How does a binder grip a surface where charged side chains sit right beside greasy ones? This site on a PilZ domain-containing protein from Gammaproteobacteria has a loop bearing an aspartate and an arginine, next to strands that display valines and phenylalanines. A nanobody has to cover the nonpolar patch while giving polar groups something in return for the water they lose.

The target sequence: MSAPHTQFEDTCEITGIDNDVTVTGEILQFREHEFITAMIDRSARVSLRWNDRAHVYVGTFGGVEFESPGPKAITGPKRLGGAR

The starting nanobody: QVQLQESGGGLVQAGGSLTLSCAVSGLDFSSYIMGWFRQAPGKEREFVAAITGEGRFTYYTDSVKGRFTISRDNAKNTVFLQMNSLKPEDTAVYYCAALDPLNGEIDPKSLGYDYWGQGTQVTVSS

In silico complex, binder last:
Amino acid sequence: MSAPHTQFEDTCEITGIDNDVTVTGEILQFREHEFITAMIDRSARVSLRWNDRAHVYVGTFGGVEFESPGPKAITGPKRLGGAR
Amino acid sequence: QVQLQESGGGLVQAGGSLTLSCAVSGLDFSSYIMGWFRQAPGKEREFVAAITGEGRFTYYTDSVKGRFTISRDNAKNTVFLQMNSLKPEDTAVYYCAALDPLNGEIDPKSLGYDYWGQGTQVTVSS
């Protein structure tokens, strides 16, 4: 049995802590449980690093904190032969 | 070519208000962080406020928080600085600036902006 293949969406939700505004970030670079680099609000490039304790990616831009759960996984079971 | 043109400066009494405008051409306006800076005589240029491309995040230097509001109208390629409760220490030349988001890890509060206007004088009398 082959293991499921895991891919991730090109975007993730990124929330500014001070104003609690959530935007969609366009992911530029991603390594699961390490880091995200994303473009937010069409103009700001932010870098987030995985925080093991909080289980989210965290970073700052302009002295303001941002967090993200990261991109959603796109996984599905391997299709088996047809049922009889 | 990129052009940034400030307007709206002038003389105002302490406690008064002014609105600065900056008309921008020659760039994809909604993709730039816009900032306002100021420079008083004999002092270094300092950060005042910044706003991200769609306006969802704003930044202010501590001395203007609660008194100044940055906004933008992307349909008119214009950024604004509403200045309320003005004080004599707000007297300066005010500059608008545009920051290319592809400039890496640029702090929107830094002087590392790519394009600058020529400035507009704001004078606050006591």

All structures and binding outcomes here are predicted by computation, and none has been measured. Residues are numbered sequentially along each chain, without an antibody numbering scheme. Every change is in the nanobody, and each mutant is made from the best design so far, called the baseline.

## G53R+P108V

What happens when G53R in CDR2 is combined with P108V in CDR3?

The mutant underperforms badly in silico. In the baseline, the backbone of G53 hydrogen-bonds to target D41 and S43, while P108 rests against target F61 and G62. The mutant has no reliable predicted placement, and either change could be responsible.

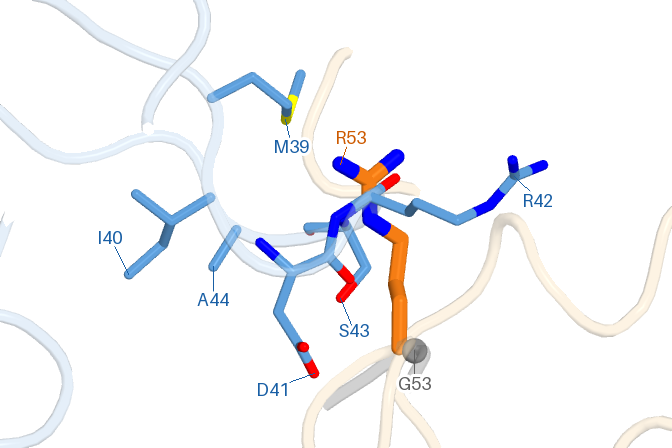
G53R near target D41, R42 and S43, with the mutant overlaid on the earlier pose, the old side chain in gray, the new one in orange and target residues in blue. Dashes in these pictures mark polar contacts in a single prediction; the discussion ignores those that don't recur across predictions.

## S31R+E54L

How does the design respond to S31R in CDR1 with E54L in CDR2?

It outperforms the starting nanobody in silico and becomes the baseline. R31 lies against target R42, despite their like charges, where S31 made a hydrogen bond. L54 gives up the glutamate's salt bridge to target R42 but still touches D41 and R42 and keeps its backbone bond to D41. Binder R56 also loses contact with target V23. Close packing may matter more than charge pairing here, though neither change is tested alone.

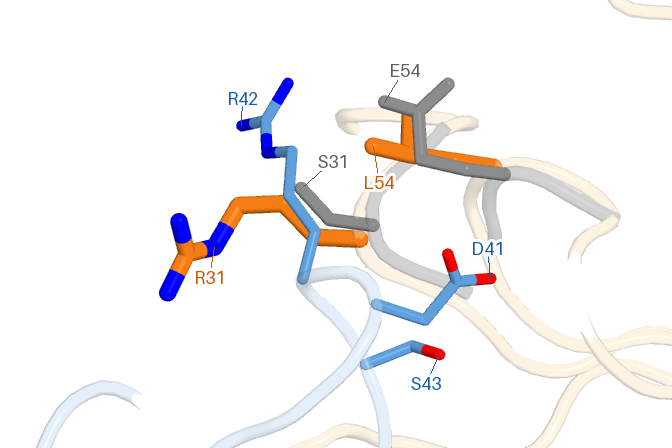
S31R and E54L beside target D41, R42 and S43.

## G104A+P108R

What comes of changing CDR3 with G104A+P108R?

In silico, this pair underperforms by a wide margin. G104 only grazes target R45, whereas P108 sits against target F61 and G62, and the mutant cannot be placed with confidence. A long, charged arginine may suit that aromatic surface poorly, or alanine may distort the loop.

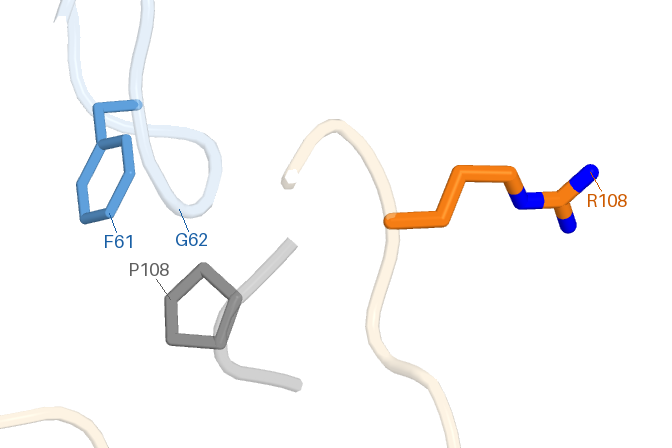
P108R near target F61 and G62, with the mutant overlaid on the earlier pose.

## R56H

What does R56H, a swap of arginine for histidine in CDR2, do?

The mutant strongly outperforms the baseline in silico, and H56 is carried forward. R56 touches target D41 and bonds to it through the backbone. H56 does the same, adding a side-chain hydrogen bond to D41, a backbone bond to target N19 and contact with target V21 and V23. Nearby, binder F57 trades contact with D41 for N19, and binder G53 loses its bond to D41. The compact ring seems well suited to this border between polar and nonpolar surface.

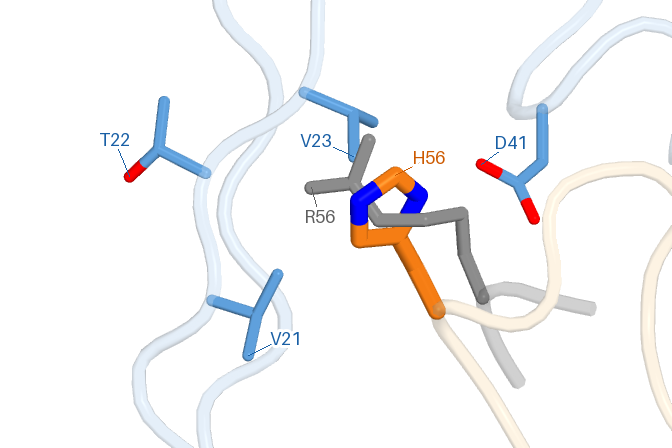
R56H among target V21, V23 and D41.

## Y59F

Does removing a CDR2 hydroxyl group through Y59F matter?

Yes, the mutant outperforms by a large margin in silico and is the new baseline. Both rings lie against target F61, G62 and V64, so the direct contacts do not explain the gain. Elsewhere, binder K109 comes to rest on target G62, and binder E105 loses a hydrogen bond to target S47. Phenylalanine may simply be easier to bury on this nonpolar patch.

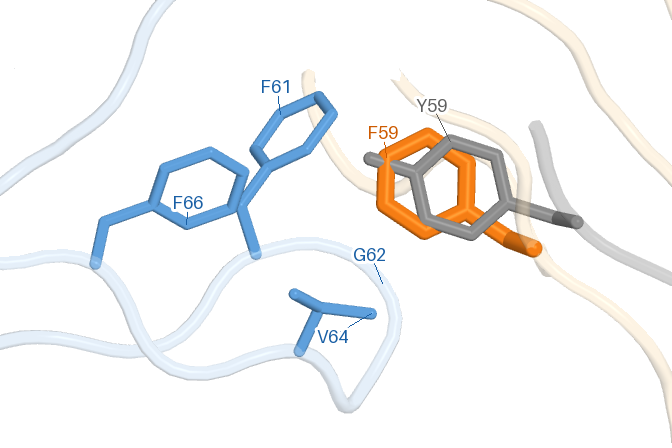
Y59F against target F61, G62, V64 and F66.

## F57P

What if F57P puts a proline into CDR2?

The result underperforms severely in silico. F57 spreads across target N19, V21, V23, I40 and F66, and with proline no dependable complex is predicted. Proline probably cannot cover that surface, and it may also bend the loop.

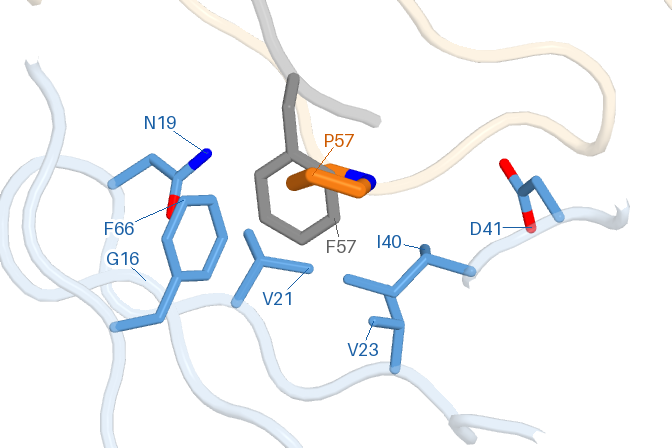
F57P facing target N19, V21, V23, I40 and F66.

## L54S

How does a small polar side chain fare in CDR2, with L54S?

It underperforms in silico. S54 retains the backbone hydrogen bond to target D41 but loses the leucine's packing against target D41 and R42. This suggests that the position needs enough length to lie along the target loop.

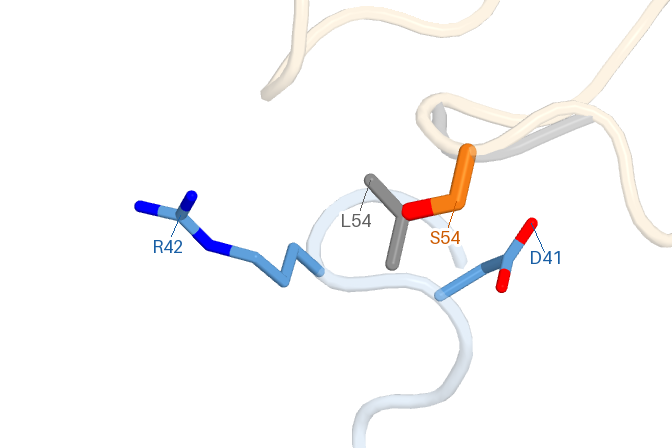
L54S beside target D41 and R42.

## G55N+P108I

Where does G55N in CDR2 plus P108I in CDR3 leave the design?

It heavily underperforms the baseline in silico. Beforehand, G55 bonds through its backbone to target D41 and P108 meets target F61 and G62; afterward, the binding arrangement is uncertain. Glycine and proline both shape a backbone in unusual ways, so either loss could be costly.

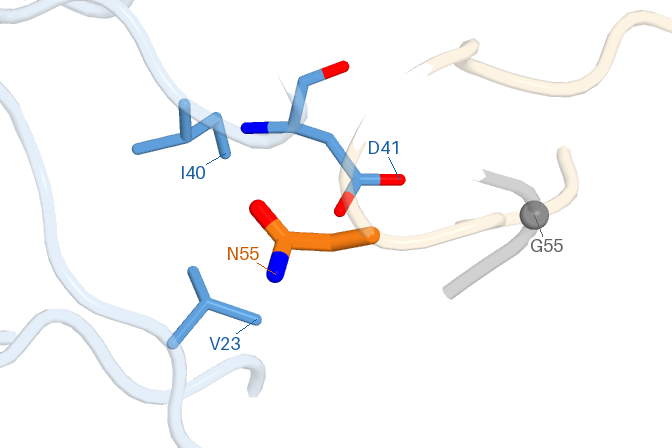
G55N near target V23, I40 and D41, with the mutant overlaid on the earlier pose.

## D28E

Does lengthening an acidic CDR1 side chain with D28E make a difference?

The mutant roughly matches the baseline in silico, so D28 stays. Either acid forms a salt bridge with target R42, whose flexible side chain can presumably accommodate the extra length.

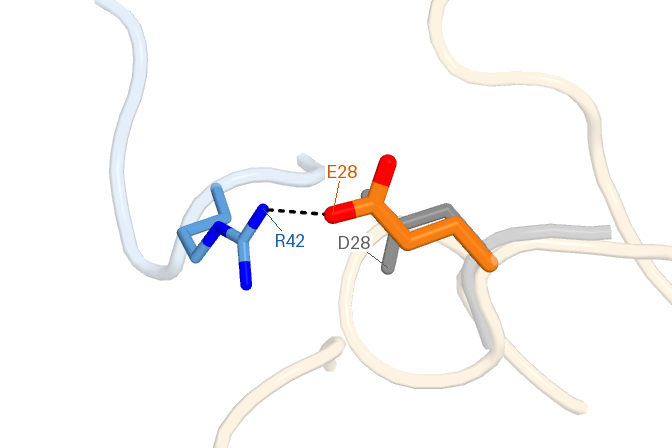
D28E next to target R42.

## G53N+F57Q

What follows when G53N+F57Q brings amide side chains into CDR2?

The pair underperforms sharply in silico. In the baseline, G53 makes a backbone bond to target S43, and F57 covers the patch around target V23, I40 and F66. No trustworthy pose emerges for the mutant. Crowding at position 53 and loss of the aromatic ring are both plausible causes.

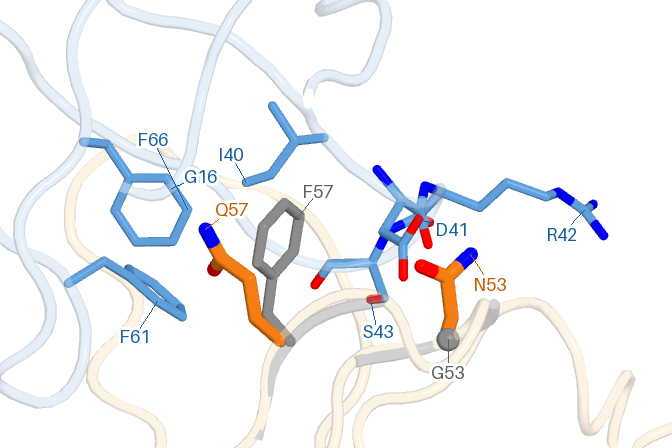
G53N and F57Q near target I40, D41, S43 and F66, with the mutant overlaid on the earlier pose.

## G53E

What does G53E do by itself in CDR2?

This mutant greatly underperforms in silico. G53 holds its backbone within hydrogen-bonding distance of target S43, whereas the glutamate version has no convincing docked position. There is probably little room for a side chain, and the negative charge of target D41 may add repulsion.

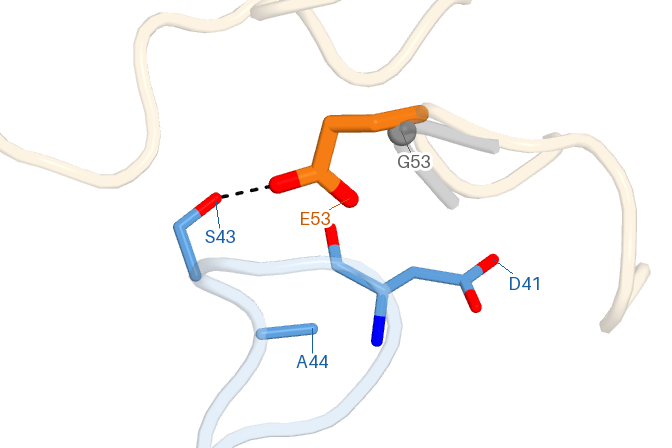
G53E beside target D41, S43 and A44.

## N103S

How is the design affected by N103S in CDR3?

It performs about level with the baseline in silico, and the change is not kept. N103 makes a backbone hydrogen bond to target R45, while S103 has no consistent partner. That bond appears to contribute little.

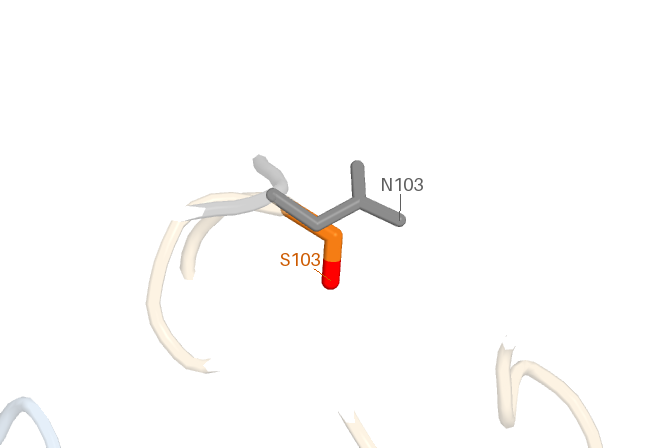
N103S, with no target residue near enough to be drawn.

## L54K+T58M

What about L54K together with T58M, both in CDR2?

In silico the mutant is on a par with the baseline, which stays in place. Like leucine, K54 lies against target D41 and R42 and keeps the backbone bond to D41. Position 58 only brushes target V64 with either side chain. The hydrocarbon stretch of lysine may stand in for leucine.

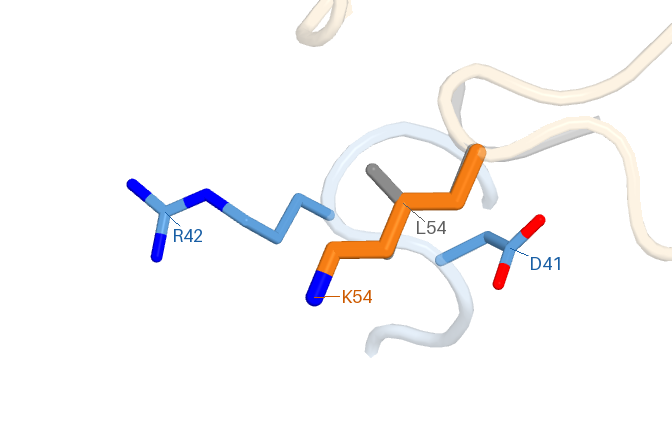
L54K alongside target D41 and R42.

## G53T

How does an uncharged, branched side chain do in CDR2, with G53T?

It underperforms by a long way in silico. T53 keeps the glycine's backbone bond to target S43, presses against that residue and bonds to the backbone of target D41. However, binder D28 loses its salt bridge to target R42, binder R31 loses its packing there, and binder I33 leaves target A44. The added bulk seems to lever CDR1 away, so new local contacts can come at a greater cost elsewhere.

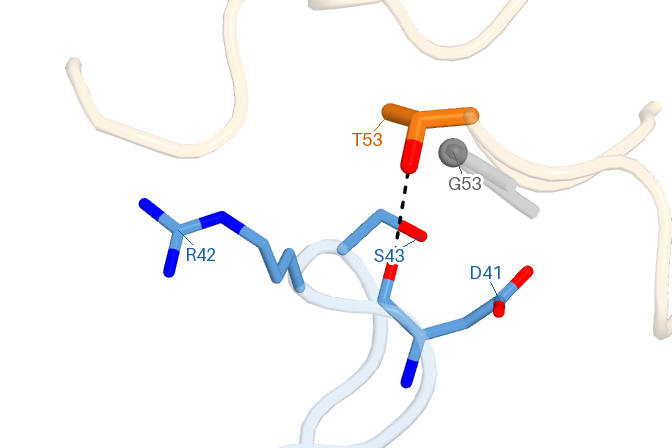
G53T against target D41, R42 and S43.

## E105Y

What is the effect of placing an aromatic ring in CDR3 through E105Y?

The mutant roughly ties the baseline in silico and is not carried forward. E105 scarcely reaches target R45, whereas Y105 lies against it and binder G104 gains a backbone-to-backbone bond with it. These additions bring no clear predicted benefit.

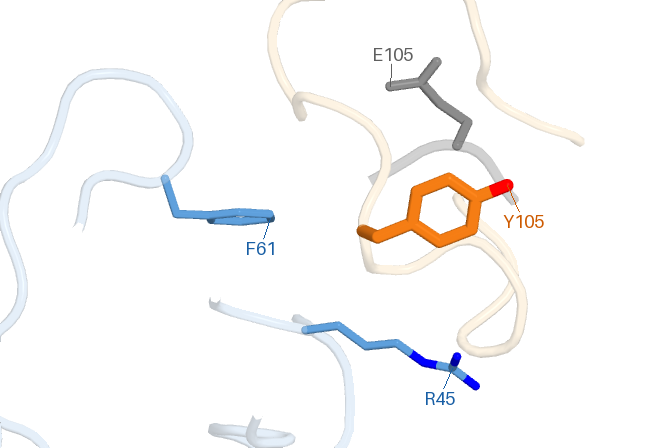
E105Y near target R45 and F61, with the old binder overlaid on the new pose.

## H56R+P108R

What happens if H56R restores the original CDR2 arginine while P108R alters CDR3?

The combination underperforms drastically in silico. R56 keeps most of the histidine's contacts but lacks its side-chain hydrogen bond to target D41. R108 finds no lasting contact where proline met target F61 and G62. Binder K109 also stops resting on G62, although binder I106 reaches F61. Both changes may contribute.

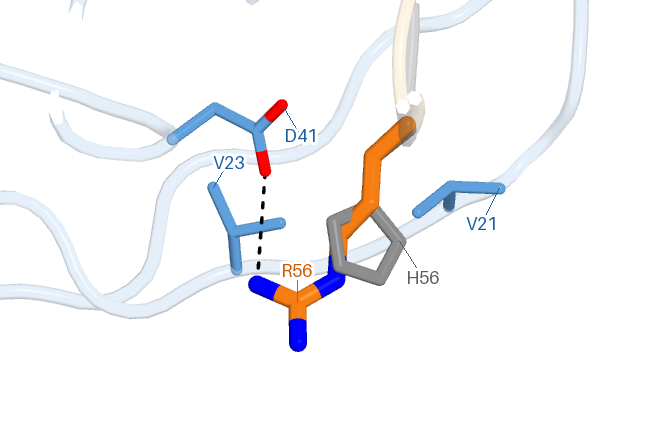
H56R among target V21, V23 and D41.

## F59Y+K109N

How do F59Y in CDR2 and K109N in CDR3 play out together?

They underperform the baseline by a large margin in silico. Y59 meets target F61, G62 and V64 just as F59 does. K109 leans on target G62 and bonds to its backbone, but the shorter N109 hardly reaches it. New hydrogen bonds from binder E105 to target S47 and binder D107 to target G62 do not compensate. The earlier Y59F result implicates the hydroxyl, while the share due to K109N is unknown.

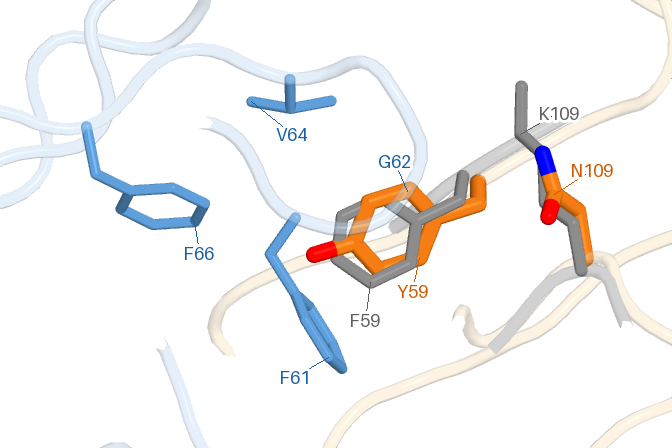
F59Y and K109N near target F61, G62, V64 and F66.

## N103D

Does a negative charge in CDR3, from N103D, shift the outcome?

Hardly: the mutant is about even with the baseline in silico, and N103 stays. The backbone bond to target R45 disappears, and D103 forms no stable contact despite their opposite charges.

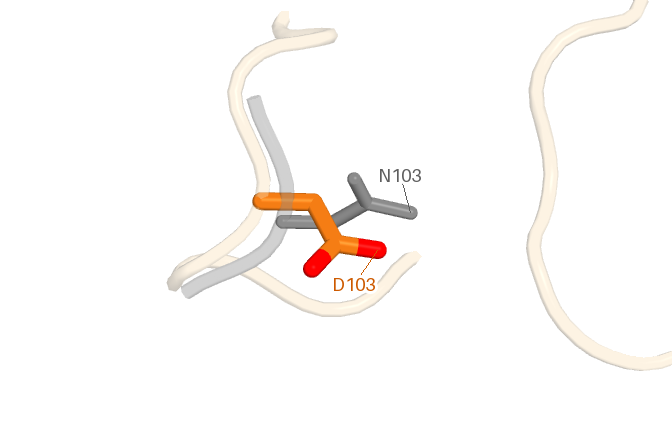
N103D, with no target residue close enough to show.

## The best design

Which design comes out ahead overall?

The nanobody carrying S31R+E54L+R56H+Y59F does, far outperforming the start in silico, and its interface is predicted with confidence.

Its sequence: QVQLQESGGGLVQAGGSLTLSCAVSGLDFSRYIMGWFRQAPGKEREFVAAITGLGHFTFYTDSVKGRFTISRDNAKNTVFLQMNSLKPEDTAVYYCAALDPLNGEIDPKSLGYDYWGQGTQVTVSS

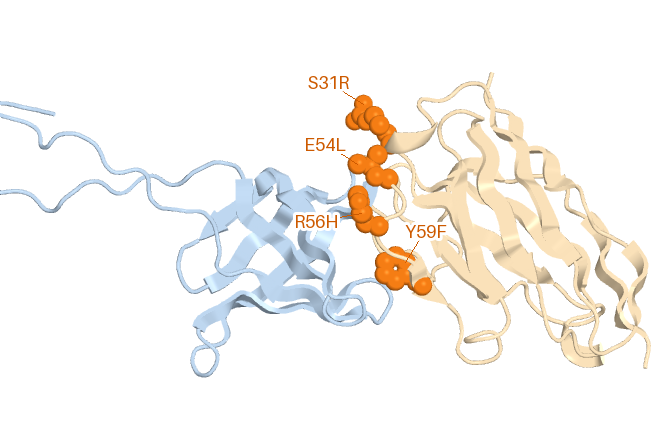
The whole final complex, with the target in pale blue, the binder in pale orange and the side chains that differ from the start as orange spheres.

## What the target wants

What do the predictions favor in a binder for this site?

They favor a CDR2 that fits closely around target D41 and covers the neighboring nonpolar strands. In the binder, that means glycine at 53, a side chain long enough to pack at 54, histidine at 56 and phenylalanine at both 57 and 59. Binder T52 and G55 add hydrogen bonds to D41.

On either side, CDR1 meets target R42 with R31 and either acid at 28, while binder P108 and K109 cover the region around target G62. Keeping G55, P108 and K109 looks prudent, although they are only ever changed alongside other positions. Binder positions 103 and 105, near target R45, tolerate the changes tried.

The predictions argue against adding a side chain at binder position 53, shrinking 54 to serine, giving up the ring at 57 or returning the hydroxyl to 59.